Mutating a minibinder against a carrier domain-containing protein

The target is a carrier domain-containing protein from Alphaproteobacteria: MLDKPLTQQEAREQLRKALASVLEEQIPPLSDEMNLFSEFHLDSMSMLETLMELEDMLGFHVDPEELDIKDFETVGGYSSFLVSVKDAA

The starting minibinder is: SPVKNEAKAKLEEVALKIIEHFAKGADEAPPEDIKELVEEFKIEKERAFPGDPDAQEIFRKVLEQYRLYEAGKVSAENFLFILLYGTLRVIAQ

Here is the predicted structure of the unmutated complex.
């Protein structure tokens, strides 16, 4: 269950941990400008696995109508998405 | 049950065929074939999750994105993203 809001920085750290888990790699600290598809060679499947890992880690689920792949192209967009879903709690 | 597992596998197969349709070049994947695959998806989701209103609501949202794609209001890429999410989330759970 969501127990407090995330800052942008905290969301980036949660995203880093989820990426590390899905990719089975050590992931360095993220910056908002990084493009996830080009920097980490993610495809749509790995991106969705990352989202599902974050849902498990943070205790939320996503309304499919709210998914826009453009939000997940950059670290900043993804992190802002996570901030927004935690704020809605 | 083995019958429900087979139905889930079939639903996943249909979703992957939709994704493969968009990966083909225009010469090999005419737009009319996607409509047939989407109709098959509508049938197979009922077989895979009969009487499951939470699953069916997710699939309704996926199919709404297809309608918006047909209307030119969302990209093929975004429709496929939501198709993958909705299908994998429901089947993998």
């Amino acid at each position: 269950m969501l127990d407090k809001p995330l800052t942008q920085q905290e969301a980036r750290e949660q995203l880093r941990k989820a990426l590390a888990s899905v990719l089975e790699e050590q992931i360095p600290p993220l910056s908002d400008e990084m493009n996830l598809f080009s920097e980490f060679h993610l495809d749509s499947m790995s991106m969705l696995e990352t989202l599902m890992e974050l849902e498990d880690m943070l205790g939320f689920h996503v309304d499919p109508e709210e998914l826009d792949i453009k939000d997940f192209e950059t670290v900043g967009g993804y992190s802002s998405f996570l901030v927004s879903v935690k704020d809605a709690a | 049950s083995p019958v429900k597992n087979e139905a889930k596998a079939k639903l996943e197969e249909v979703a992957l065929k939709i994704i493969e349709h968009f990966a083909k070049g225009a010469d090999e994947a005419p737009p009319e074939d996607i409509k047939e695959l989407v109709e098959e998806f509508k049938i197979e989701k009922e077989r895979a999750f009969p009487g499951d209103p939470d699953a069916q609501e997710i699939f309704r949202k996926v199919l709404e994105q297809y309608r918006l794609y047909e209307a030119g209001k969302v990209s093929a890429e975004n429709f496929l993203f939501i198709l993958l999410y909705g299908t994998l989330r429901v089947i993998a759970q």

All structures and binding effects here are computed, and would need experiments to confirm them.

What does Phe81Trp + Ile82Trp + Tyr85Trp + Arg89Gly in the binder do to the strength of the complex? It greatly weakens it, by prediction. In the starting design, our first parent, these helix 4 positions cover the target's hydrophobic Leu48, Leu67 and Phe72 and bond to its Glu55. The mutant has no reliable pose, perhaps because three tryptophans crowd the interface while glycine gives up a salt bridge.

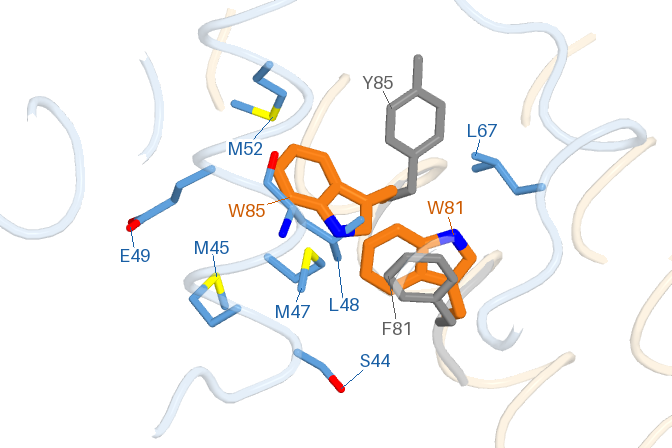
Tyr85Trp and Phe81Trp overlaid on the parent's pose near target Met45, Leu48 and Leu67, with old side chains gray, new ones orange and target residues blue. The close-ups each come from a single predicted structure, whose polar contacts are dashed; the text goes by what most predictions agree on, which may be fewer bonds.

Any binding penalty from Glu77Ile + Asn78Met + Phe81Leu + Tyr85Phe? Yes, a penalty is predicted. The parent's Asn78 hydrogen-bonds to the target backbone at Ile69, and its Tyr85 to target Glu55 and Val62. Methionine and phenylalanine cannot donate those bonds, which may matter, though the mutant's placement is uncertain.

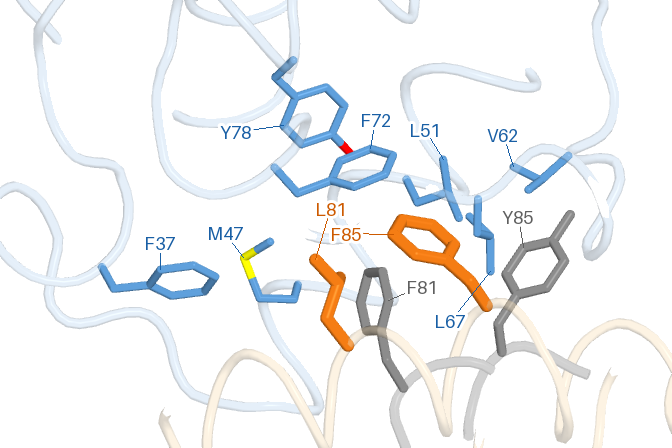
Tyr85Phe and Phe81Leu with target Leu51, Val62, Leu67 and Phe72.

Is it true that Ile19Met + Leu84Met would leave binding unaffected? No, predicted binding rises. On binder helix 1, Ile19 has no lasting contact, whereas the longer Met19 reaches target Met45. Binder Met84 also touches Met45 but loses target Leu48. The added reach from helix 1 plausibly helps, and this mutant becomes the parent.

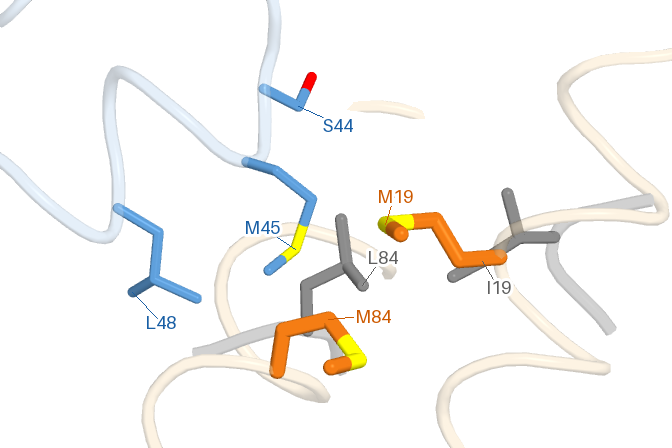
Leu84Met and Ile19Met with target Ser44, Met45 and Leu48.

Does Ile58Leu + Gln65Phe + Met84Ser + Tyr85Phe undermine what the parent does well? Yes, modelled binding falls sharply. Positions 58 and 65 on binder helix 3 only graze the target. The likelier costs are shrinking the side chain against target Met45 and removing the hydroxyl bonded to target Glu55, but no dependable pose confirms this.

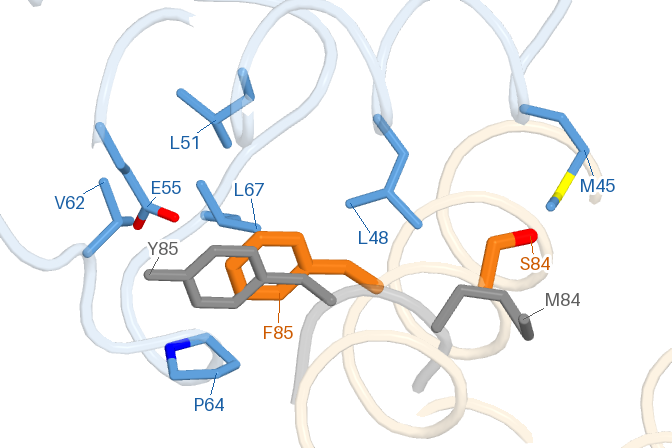
Tyr85Phe and Met84Ser with target Met45, Leu48 and Glu55.

Does Met19His + Lys61Ile + Asn78Val + Tyr85Phe affect how the binder binds? It seems to: predicted binding weakens. The binder shifts, and its His19 gains a hydrogen bond to target Ser44. That apparently cannot repay losing the salt bridge to target Asp63 and the hydrogen bonds from binder positions 78 and 85.

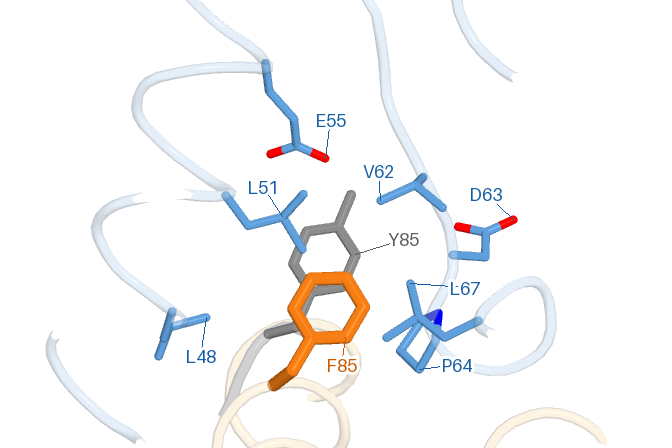
Tyr85Phe with target Leu51, Glu55 and Val62.

Is Asn78Ala + Met84Leu likely to harm binding? Yes, severe harm is predicted, with no clear pose. The parent's Asn78 hydrogen-bonds to the target backbone at Leu67 and Ile69, which alanine's side chain cannot do. Since the starting design accommodates Leu84, the missing amide is the stronger suspect.

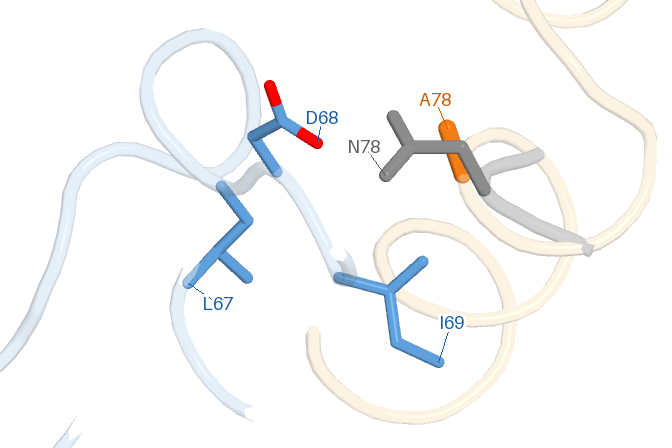
Asn78Ala overlaid on the parent's pose beside target Leu67, Asp68 and Ile69.

What does Lys61Met + Ala71Ser do to the strength of the complex? It is predicted to weaken it. On binder helix 3, Met61 lies against target Asp63, Pro64 and Glu65 but lacks lysine's salt bridge to Asp63. Binder position 71 makes no regular contact either way, so losing a positive charge beside this acidic patch is the probable cause.

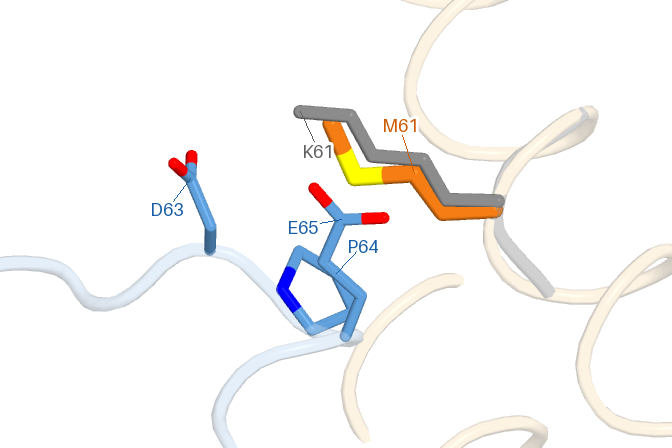
Lys61Met with target Asp63, Pro64 and Glu65.

Any binding penalty from Asn78Phe + Tyr85Asn? Yes, a large computed one. Phenylalanine cannot replace the backbone hydrogen bonds made by binder Asn78, and asparagine is probably too short and polar to replace tyrosine against target Leu48, Leu51 and Leu67. The mutant cannot be placed with confidence.

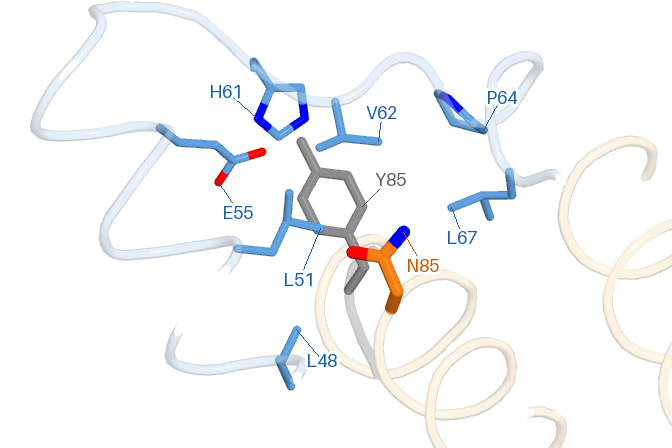
Tyr85Asn with target Leu48, Leu51, Glu55 and Leu67.

Is it true that Glu12Arg + Asp27Asn + Phe49Leu + Met84Leu would leave binding unaffected? No, predicted binding rises greatly. Where binder Met84 touches only target Met45, the branched Leu84 also meets Ser44 and Leu48, and binder Met19 and Phe22 now rest against Ser44 too. The other mutations make no stable contact, though two make the binder less negative, which may suit this acidic target. Their shares cannot be separated, and all four pass into the new parent.

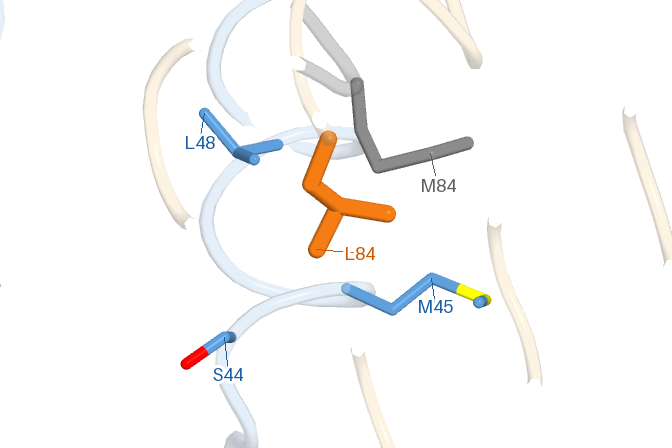
Met84Leu with target Ser44, Met45 and Leu48.

Does Glu64Thr + Leu88Ala undermine this parent? Yes, badly, according to the prediction. Leu88 on binder helix 4 spans target Met45, Leu48 and Met52, while alanine reaches only Met52. The lost hydrophobic cover probably outweighs any relief from removing a negative charge near target Glu65.

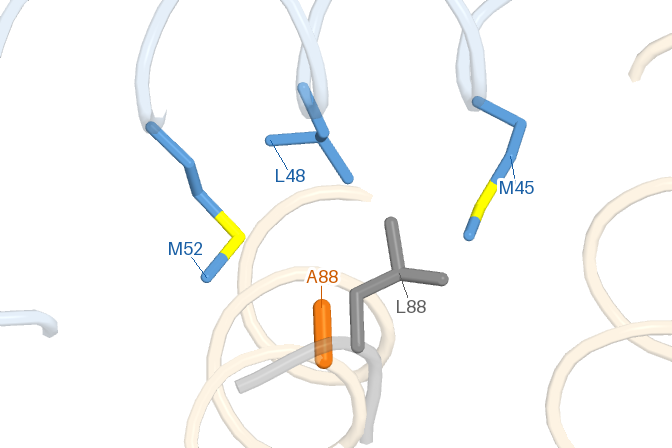
Leu88Ala with target Met45, Leu48 and Met52.

Does Glu64Lys + Asn78Tyr affect binding? It seems to: computed binding drops steeply, and the pose is unresolved. Lysine ought to suit the nearby target Glu65, so suspicion falls on trading the compact amide of binder Asn78, bonded to the target backbone, for a bulky ring.

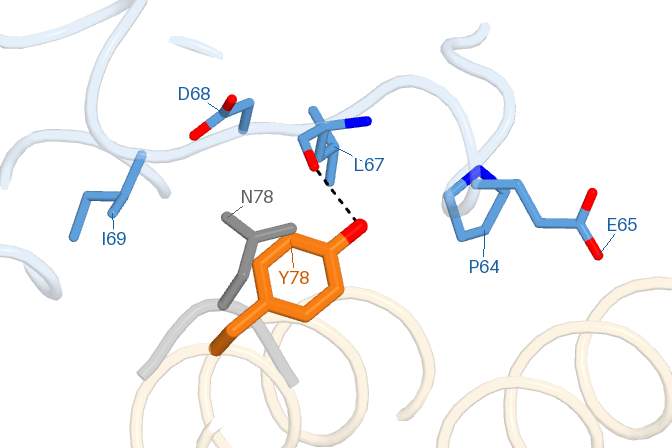
Asn78Tyr with target Leu67, Asp68 and Ile69.

Is Ala15Ile + Glu77Trp + Leu84Phe + Leu88Val likely to be harmful? Yes, binding is expected to suffer greatly. Both parent leucines fit against target Met45 and Leu48, and binder Glu77 rests on target Ile69. Enlarging three side chains while shortening another may spoil that fit, although there is no trustworthy pose to show how.

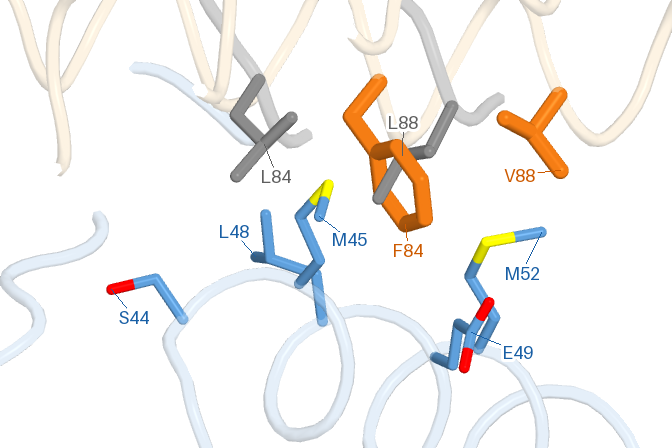
Leu84Phe and Leu88Val with target Met45, Leu48 and Met52.

What does Glu64Asp + Phe81Met + Leu88Phe + Arg89Met do to the strength of the complex? The modelled complex is far weaker. Binder Met81 loses the ring's contacts with target Ser44, Leu48 and Phe72, and binder Met89 forfeits the salt bridge to target Glu55. The new Phe88 keeps leucine's partners, so those losses offer the readier explanation.

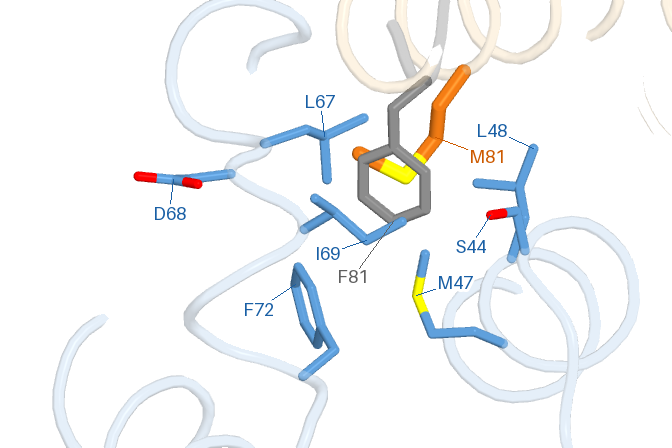
Phe81Met with target Leu48, Leu67, Ile69 and Phe72.

Any binding penalty from Asn78Tyr + Arg89Asn? Yes, a heavy one is predicted. Binder Tyr78 keeps the backbone bond to target Ile69 but not to Leu67, and binder Asn89 trades the salt bridge with target Glu55 for a hydrogen bond to His61. The binder moves and helix 1 loses contacts, suggesting a poorer overall fit.

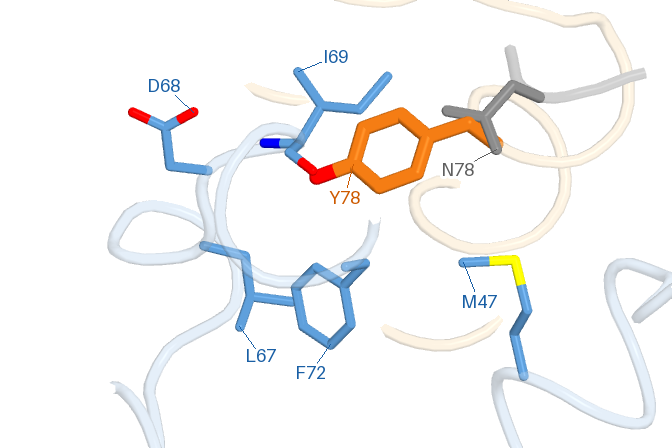
Asn78Tyr, with the parent overlaid on the new pose, near target Met47, Leu67 and Ile69.

Is it true that Tyr85Lys + Thr87Val would leave binding unaffected? Yes, predicted binding is essentially unchanged. Binder Lys85 seems to do both of tyrosine's jobs: its carbon chain lies along target Leu48, Leu51 and Leu67, while its tip replaces the hydrogen bond to target Glu55 with a salt bridge. Binder position 87 has no persistent contact before or after. The parent is retained.

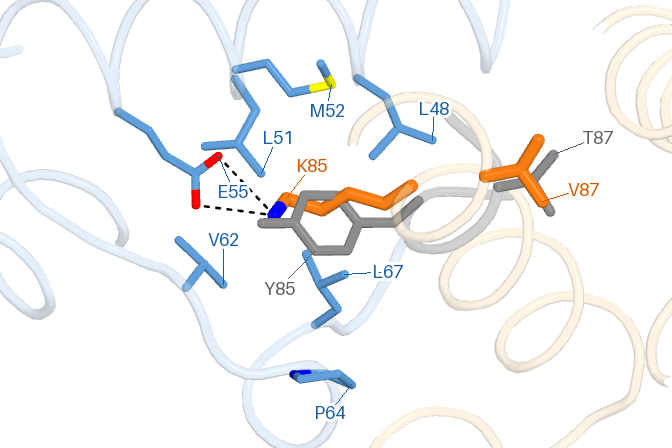
Tyr85Lys and Thr87Val with target Leu48, Leu51, Glu55 and Leu67.

Does Met19Arg + Tyr85Arg undermine what the parent does well? Yes, expected binding is much weaker, with no settled pose. Lysine is tolerated at binder position 85, so charge alone is an unlikely reason there. Arginine's broader tip may fit poorly, or binder Arg19 may disrupt methionine's packing against target Asp43, Ser44 and Met45.

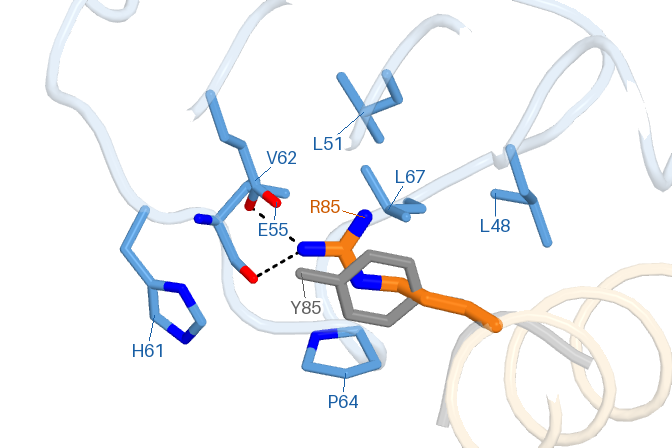
Tyr85Arg with target Leu48, Leu51 and Glu55.

Does Glu64Tyr + Tyr85Met affect binding? It appears to: predicted binding weakens. Binder Tyr64 finds no steady partner, while binder Met85 keeps target Leu48, Leu51 and Leu67 but loses Pro64 and the bond to Glu55. This suggests that hydrophobic packing is only part of that position's job.

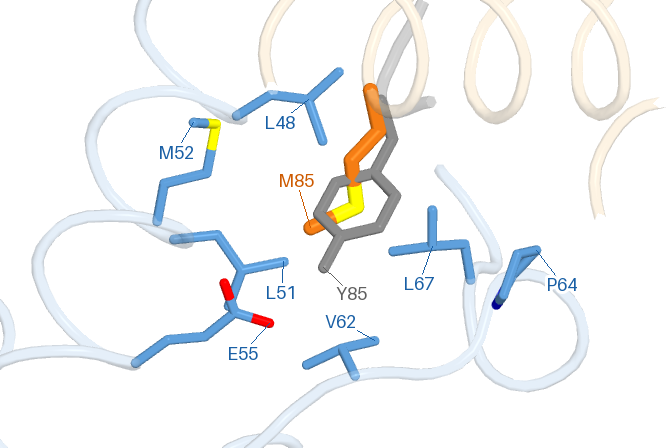
Tyr85Met with target Leu48, Leu51, Glu55 and Leu67.

The best design, predicted to bind far better than the start, carries Glu12Arg + Ile19Met + Asp27Asn + Phe49Leu, with position 84 back at leucine: SPVKNEAKAKLREVALKIMEHFAKGANEAPPEDIKELVEEFKIEKERALPGDPDAQEIFRKVLEQYRLYEAGKVSAENFLFILLYGTLRVIAQ

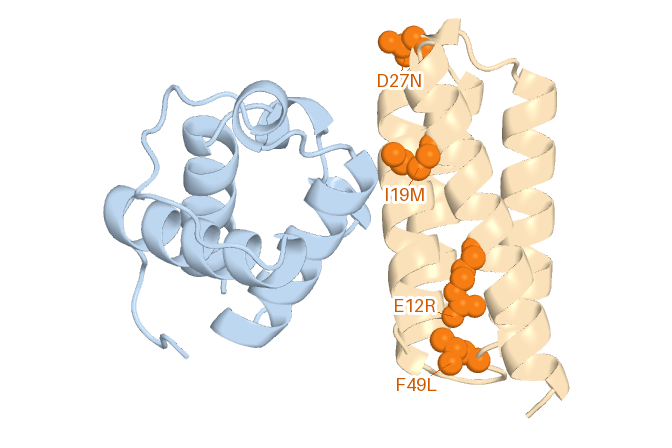
The final complex, with the target pale blue, the binder pale orange and side chains that differ from the start as orange spheres.

So what does this target want? The predictions favor a hydrophobic face on binder helix 4, with Phe81 against target Leu48, Leu67, Ile69 and Phe72, and leucines at 84 and 88 over target Met45 and Leu48. Binder Met19 and Phe22 extend that face from helix 1.

They also favor specific polar partners around it: binder Asn78 for the target backbone at Leu67 and Ile69, Lys61 for target Asp63, and Arg89 for target Glu55. Binder position 85 does best with a nonpolar body and a tip that bonds to Glu55, as tyrosine or lysine provides. Because the mutations come in groups, each preference is an inference. Together, the predictions argue against crowding helix 4 with larger rings, shrinking its leucines, replacing Asn78, or trading the salt bridges for hydrophobic contact.